Side-chain swaps in a minibinder against a cyanobacterial ADP-ribose pyrophosphatase

Target, ADP-ribose pyrophosphatase from Cyanophyceae (possibly a single domain): MTNTIALSKSLPIVQWEKFFDQFSGDNRGRHIAIEIIDSELGDQELIKNAPLLAMIYDRPDKGNSLAIEVGKDQMNYAHTVDSPTEISTAQNASGDIVAIWIADAAGRKTLVKLEA

Starting binder, an 89-residue minibinder: DPDDFELEYRLTQPITEERVRAVLAALKEALADPAVFETVRSKLLAWAKSGGKGGTLEIVVPFDSGAELERFHKTFTREFKKALRAARQ

Co-folded model of the target and the binder:
Amino acid sequence: MTNTIALSKSLPIVQWEKFFDQFSGDNRGRHIAIEIIDSELGDQELIKNAPLLAMIYDRPDKGNSLAIEVGKDQMNYAHTVDSPTEISTAQNASGDIVAIWIADAAGRKTLVKLEA
Amino acid sequence: DPDDFELEYRLTQPITEERVRAVLAALKEALADPAVFETVRSKLLAWAKSGGKGGTLEIVVPFDSGAELERFHKTFTREFKKALRAARQ
């Protein structure tokens, strides 16, 4: 399987909470990588390979953040993207999501790559 | 082990030895393993001495847990950016 050819789709903000609830249920246990692209520091790889537990968007009245949780049965790690402003998915030809791209108010971009 | 956590930095910005030592002082509180700290210290000081020659410094930091990784990442990001901004004065 290849993750190279992907259709990018921007998610409307009103759909983020429900999208990630569904996505978490559909993809629990898939291994992911997390990268940050930062104009001052350069590229950072936070997680090379770990099983996804959940991705959770908290609405603005709950803090306006997107948490990325990894772990098998219990959370081993959570990375939080504060104030996300744009979220896009990349899908392969079969419609499987292979990457999620998150821009935030600080000008950083976080890439969640889903691996086979 | 697929649960191992490694944080990889690919740094491109040059930084002075003085500013690296300030970053290292702050990182000392965020890393419990002295051997890992010494590896980070050696790489950052060599980078500072080179003046960024070679274009990119790769630092890979292993952690026992994601909580340690996240704490280190937040500290490194904050302090390194502060050091980069201070060097421009």

The site lay along target residues Ile36 to Pro51 and Asn76 to Asp82, together with Ala106 and Arg108. It spanned strands and loops, mixing acidic side chains with nonpolar and aromatic ones. All structures and outcomes here were computed, not measured in an experiment. The starting binder, which the predictions could not place reliably on the target, served as the first running best.

Variant 1. P2N+K81F was predicted to destabilize the complex relative to the start. The swaps replaced a proline in the binder's N-terminal loop with a flexible polar residue, and a lysine in helix 3 with an aromatic one. Neither design had a dependable pose, so contacts could not explain the difference.

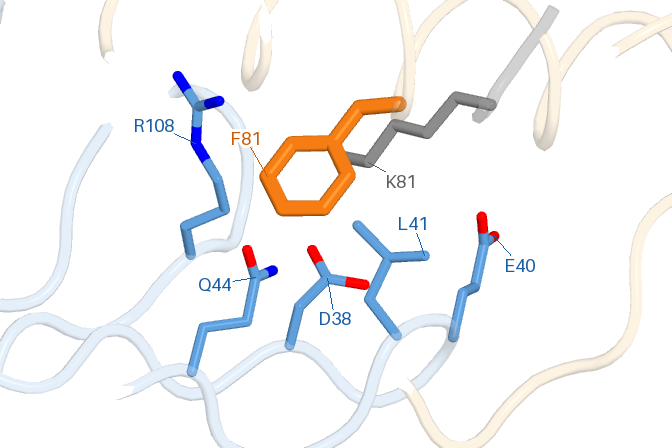
K81F near target Asp38, Glu40, Leu41, Gln44 and Arg108, with the old side chain gray, the new one orange and target residues blue. The close-ups each come from a single predicted structure, whose polar contacts are dashed; some don't hold up in repeat predictions, and the text doesn't count them.

Variant 2. P2A+E6R was also predicted to destabilize the complex. Alanine removed the loop proline's backbone constraint, while arginine reversed a charge on binder strand 1. Placement remained uncertain, and the effects of the swaps could not be separated.

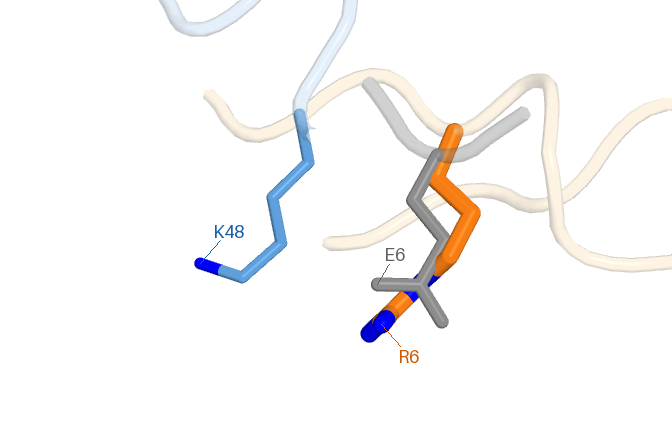
E6R shown with target Lys48.

Variant 3. With R10Y+A67V, the prediction was a less stable complex. The binder traded a positive charge on strand 1 for an aromatic ring and gained a branched side chain in helix 3. No trustworthy interface emerged to show which change mattered.

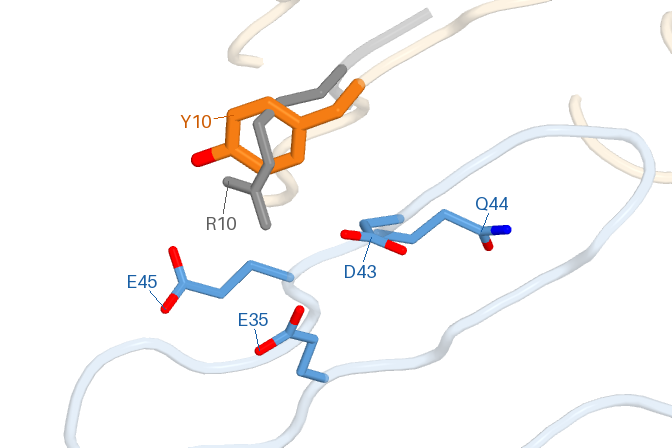
R10Y with target Glu35, Asp43, Gln44 and Glu45.

Variant 4. L7R+K81E was predicted to be destabilizing. It put a charge in place of a nonpolar residue on strand 1 and made position 81 in helix 3 acidic. Again there were no reliable contacts to interpret.

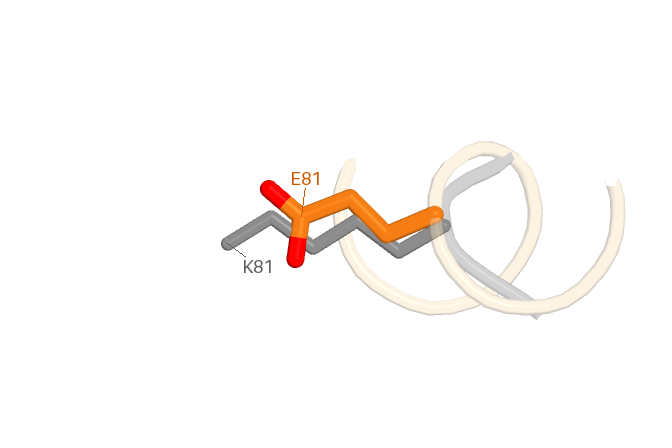
K81E, with the earlier binder superposed on the variant's pose and no target residue near enough to draw.

Variant 5. The single swap Y9E lowered the predicted stability of the complex. Replacing this strand 1 tyrosine with glutamate removed a broad packing surface and added negative charge opposite an acidic site. Either might have been unfavorable, although the pose was too uncertain to say.

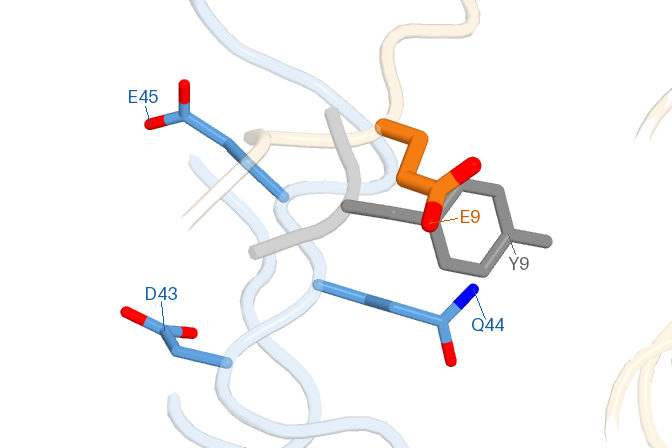
Y9E with target Asp43, Gln44 and Glu45.

Variant 6. L7I+T12I was predicted to stabilize the complex and became the running best. The binder now adopted a well-defined pose. Its Ile7, on strand 1, packed against target Ile47, and its Ile12, in the following loop, formed a backbone-to-backbone hydrogen bond with target Asp43. Binder Arg10 paired similarly with target Glu45, while helix 3 lay against target Leu41, Leu46 and Tyr77. Isoleucine is nonpolar and favors an extended backbone, which may have helped this strand pairing, but neither swap was tested alone.

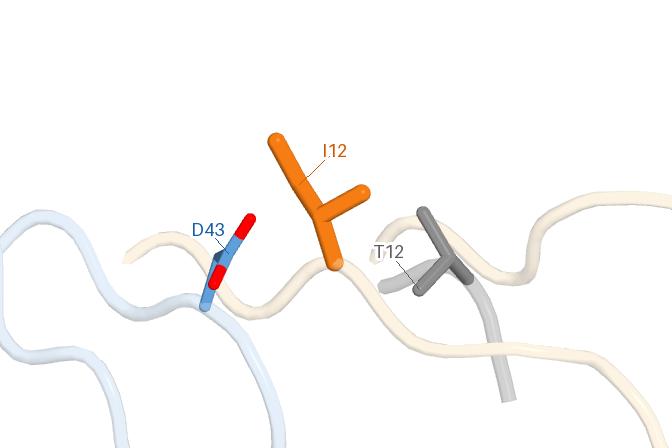
T12I beside target Asp43, with the earlier binder superposed on the variant's pose.

Variant 7. E6R+K81F, made on the new running best, was predicted to destabilize the complex. Binder Glu6 had only grazed target Lys48, whereas Lys81 had formed salt bridges with target Asp38 and Glu40. The variant could not be placed reliably. Phenylalanine could not keep those salt bridges, and Arg6 may have been repelled by Lys48, so either swap could have contributed.

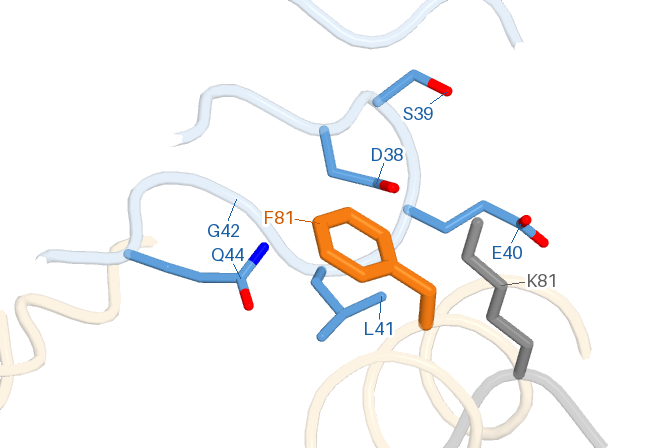
K81F near target Asp38, Glu40, Leu41 and Gln44, with the variant superposed on the earlier pose.

Variant 8. For R10I+L69F, the computed complex was less stable than that of the running best. Binder Arg10 had made backbone hydrogen bonding and a salt bridge with target Glu45, although it also lay near the like charge of Lys48. Binder Leu69, in helix 3, had packed against target Leu46 and Tyr77. The pose became uncertain, perhaps because isoleucine gave up the salt bridge or because phenylalanine crowded a space suited to leucine.

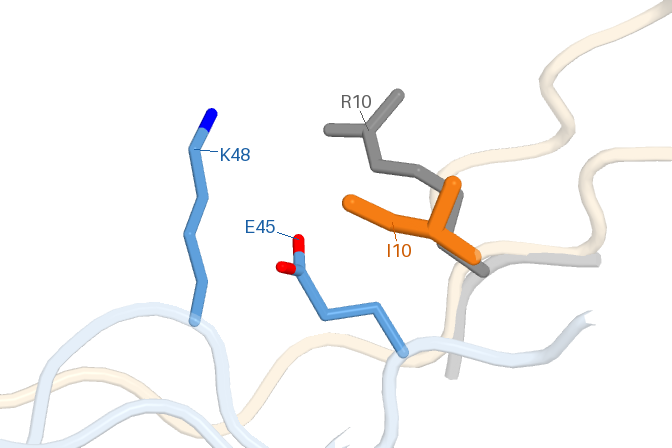
R10I with target Glu45 and Lys48.

Variant 9. Y9N was predicted to destabilize the complex greatly. Binder Tyr9 had hydrogen-bonded to target Gln44 and packed against Gln44 and Leu46, and with asparagine no clear pose remained. Asparagine can form hydrogen bonds but is much shorter and lacks a ring. This isolated swap therefore suggested that tyrosine's reach and packing surface mattered, consistent with variant 5.

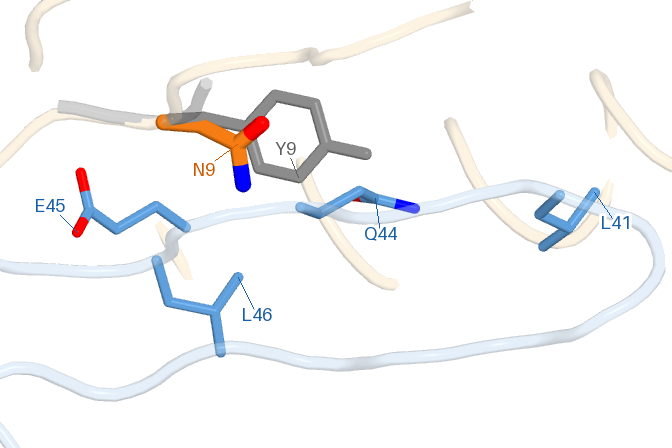
Y9N with target Leu41, Gln44, Glu45 and Leu46.

Variant 10. A large predicted destabilization followed F5E+Y9L. Binder Phe5, in the loop before strand 1, had rested on target Ile47, Ala50, Pro51, Val70 and Asn76, a mostly nonpolar patch ill suited to glutamate. Leu9 retained nonpolar character but could not supply tyrosine's hydrogen bond to target Gln44. The binder lost its defined placement, and the result could not show whether leucine alone would have been tolerated.

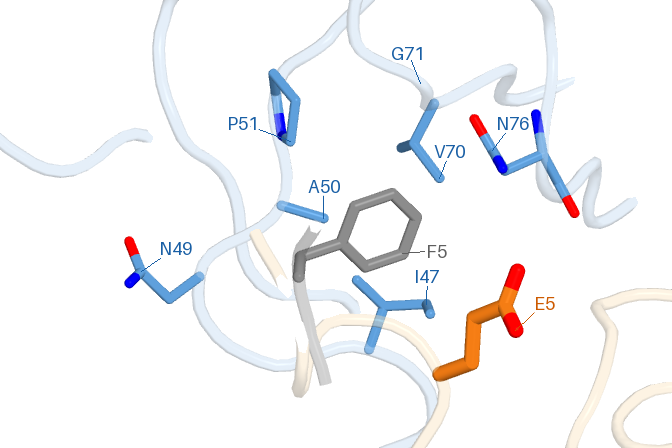
F5E near target Ile47, Ala50, Pro51, Val70 and Asn76, with the variant superposed on the earlier pose.

Variant 11. G66V+F80D was predicted to be strongly destabilizing. Both positions lay in binder helix 3, where Gly66 had brushed target Asn76 and Tyr77 and Phe80 had packed against target Leu41. No dependable pose survived. Valine may have needed more room than was available, and aspartate would have set a charge against a nonpolar side chain in an otherwise acidic loop.

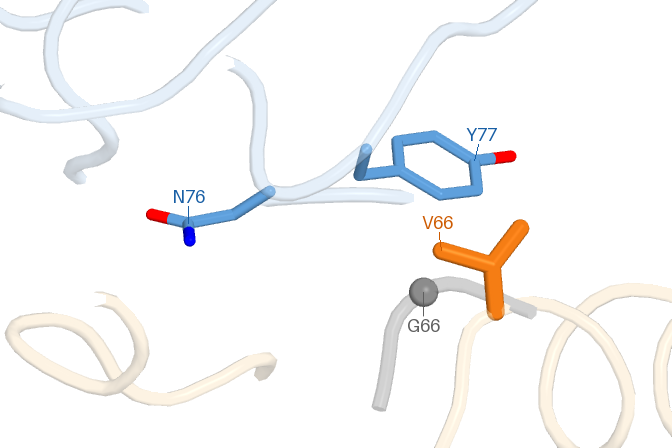
G66V with target Asn76 and Tyr77.

Variant 12. E70D+F76W sharply reduced the predicted stability of the complex and left the pose unresolved. In helix 3, binder Glu70 had hydrogen-bonded to target Tyr77 and His79, and Phe76 had packed against target Leu41. Both swaps preserved chemical class while changing size. Aspartate may have fallen short of its partners, or tryptophan may have been too bulky.

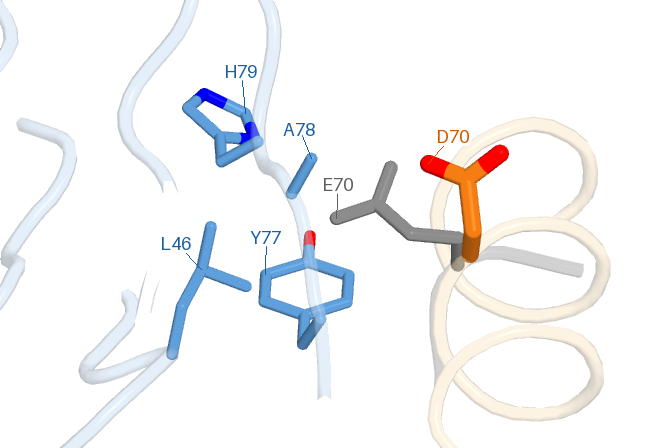
E70D with target Leu46, Tyr77, Ala78 and His79.

Variant 13. Y9N+E70D was likewise predicted to destabilize the complex by a wide margin. It shortened the binder side chains that had reached target Gln44 and Leu46 from strand 1, and Tyr77 and His79 from helix 3. The pose was again unreliable. Because Y9N had caused a large loss by itself, this variant revealed little about Asp70.

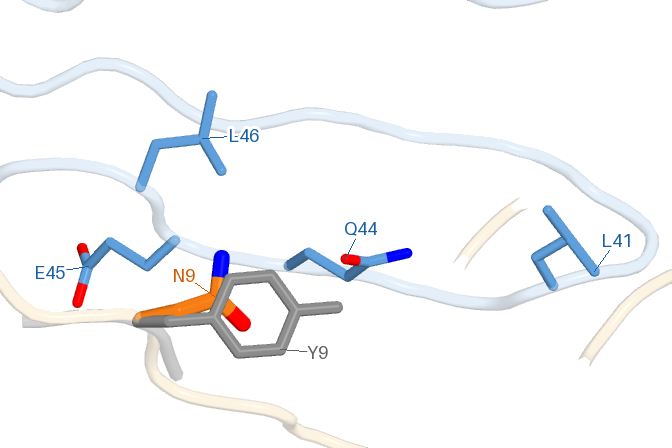
Y9N, from the double swap, with target Leu41, Gln44, Glu45 and Leu46.

Variant 14. E8V was predicted to stabilize the complex greatly and was carried forward as the running best. Binder Glu8, on strand 1, had only skimmed target Glu45 through Lys48. Val8 packed against Glu45 and hydrogen-bonded to it backbone to backbone. The pose shifted, moving the strand pairing by two residues: binder Arg10 now paired with target Asp43, and Ile12 with Leu41. Binder Ile7 gained packing on target Leu46 and Ile12 on Glu40, while Phe5 left target Ala50 and Pro51 and Asp3 left target Lys72. Valine's preference for strands, and the removal of a negative charge near Glu45, plausibly favored the new alignment.

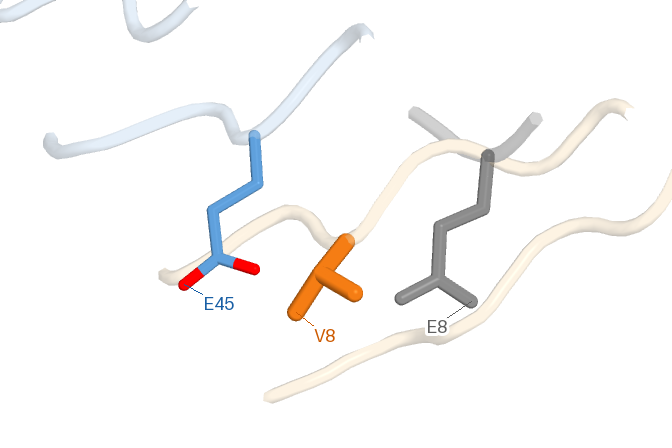
E8V beside target Glu45, with the earlier binder superposed on the variant's pose.

Variant 15. Against this running best, I12S+G66E was predicted to cause a large destabilization. Binder Ile12 had packed against target Glu40, Leu41 and Gly42 in addition to its backbone pairing, and Gly66 had remained in light contact with target Asn76 and Tyr77. The variant had no reliable placement. Serine offered little packing surface, and glutamate added bulk and charge at a close approach. Crowding at position 66 would also fit variant 11, but neither variant isolated it.

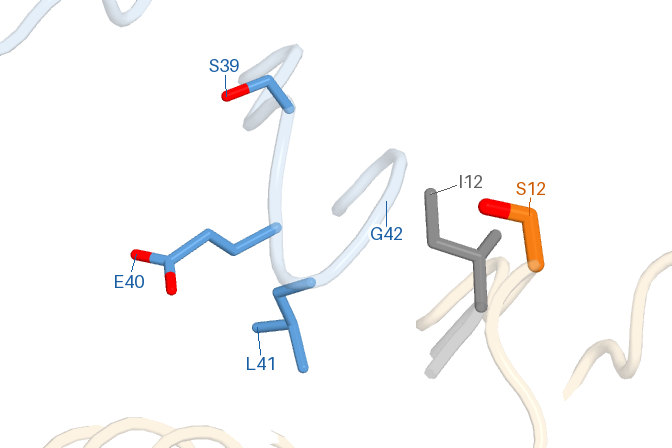
I12S with target Ser39, Glu40, Leu41 and Gly42.

Variant 16. I7F+F80M was predicted to destabilize the complex markedly. Local packing persisted: binder Phe7 touched target Gln44 as well as Leu46, which Ile7 had contacted, and Met80 took over from Phe80 on target Leu41. Elsewhere, binder Ile12 lost its backbone bond to Leu41 and its packing on Glu40, and Leu11 lost contact with Leu41. New hydrogen bonds from binder Tyr9 and Arg19 to the backbone of that target loop apparently did not compensate. The cost may thus have come from disturbed pairing at the end of the strand, with neither swap clearly responsible.

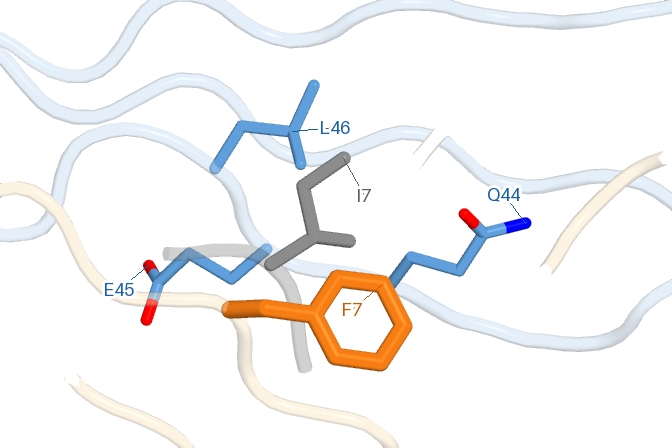
I7F with target Gln44, Glu45 and Leu46.

Variant 17. L84E alone produced a large fall in predicted stability. Binder Leu84, in helix 3, had packed against target Glu40, and the variant lacked a well-defined pose. Glutamate probably both weakened that packing and repelled the target carboxylate. An acidic target residue could evidently offer a useful nonpolar contact through the carbon portion of its side chain.

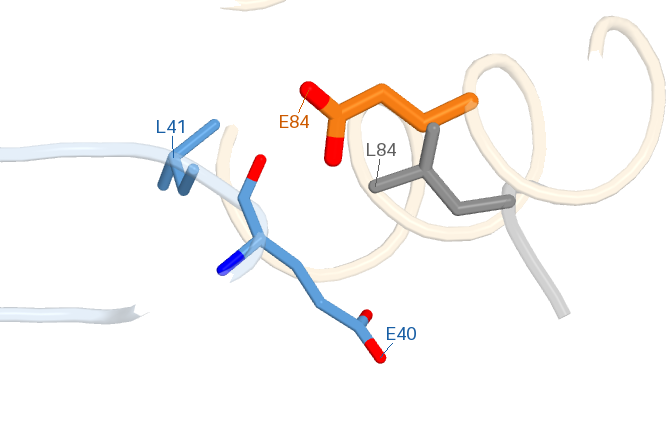
L84E with target Glu40 and Leu41.

Variant 18. A26R+K81T was predicted to stabilize the complex and became the running best. Position 26, in binder helix 1, made no persistent target contact before or after the swap. Binder Lys81 had formed salt bridges with target Asp38 and Glu40 but also lay near the positive Arg108, whereas Thr81 only grazed Glu40, Leu41 and Arg108. Binder Glu70 gained hydrogen bonding and packing with target His79, His73 gained packing on target Ile36, and Leu11 lost contact with target Leu41. A small neutral residue may have eased repulsion and let helix 3 settle, a fit that the earlier phenylalanine and glutamate might not have allowed. Arg26 could instead have helped through overall charge, and the two effects were not separated.

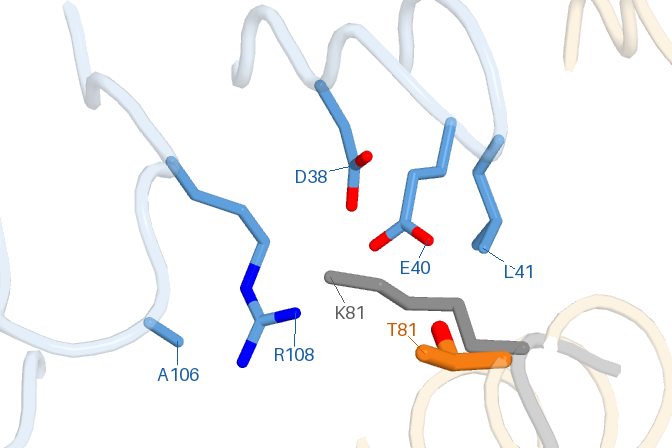
K81T with target Asp38, Glu40, Leu41, Ala106 and Arg108.

The best design overall was variant 18, which carried L7I+E8V+T12I+A26R+K81T. It had a confidently modelled interface and was predicted to form a far more stable complex than the start.

Final binder: DPDDFEIVYRLIQPITEERVRAVLARLKEALADPAVFETVRSKLLAWAKSGGKGGTLEIVVPFDSGAELERFHKTFTREFTKALRAARQ

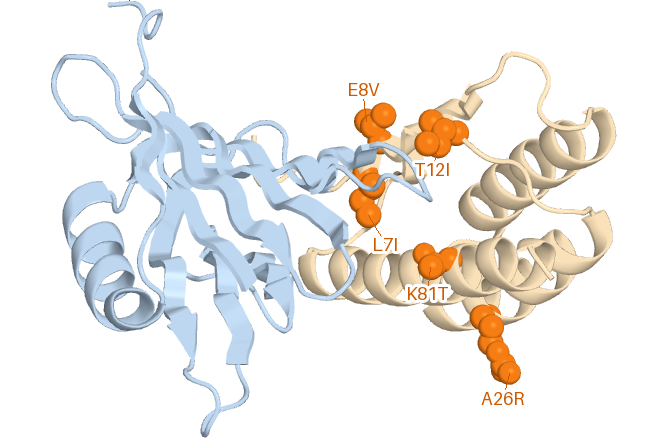
The whole final complex, with the target pale blue, the binder pale orange and side chains that differ from the start as orange spheres.

The predictions favored a binder that paired its backbone with target Leu41, Asp43 and Glu45, through binder positions 12, 10 and 8. Valine in place of glutamate at position 8 was the clearest gain. Isoleucines at 7 and 12 supplied packing on target Leu46 and the Glu40 to Gly42 loop, and Tyr9 gave a broad contact with Gln44. Binder Arg10 and Glu6 complemented the charges of target Glu45 and Lys48.

On helix 3, the favored design surrounded target Leu41 with Phe76, Thr77, Phe80 and Leu84, and set Leu69 against target Tyr77 and His73 against target Ile36, Gln44 and Leu46. Binder Glu70 reached target Tyr77 and His79, while Lys74 formed a salt bridge with target Asp82, as did Arg85 and Arg88 with target Glu40. The salt bridges of Lys81 were dispensable in the final pose.

Single swaps argued most directly against an acidic residue at binder position 8 or 84 and against replacing Tyr9 with a smaller polar residue. Paired swaps suggested, less firmly, avoiding added bulk at 7, 66, 69 and 76, a shorter side chain at 70, and polar replacements at 5, 12 and 80.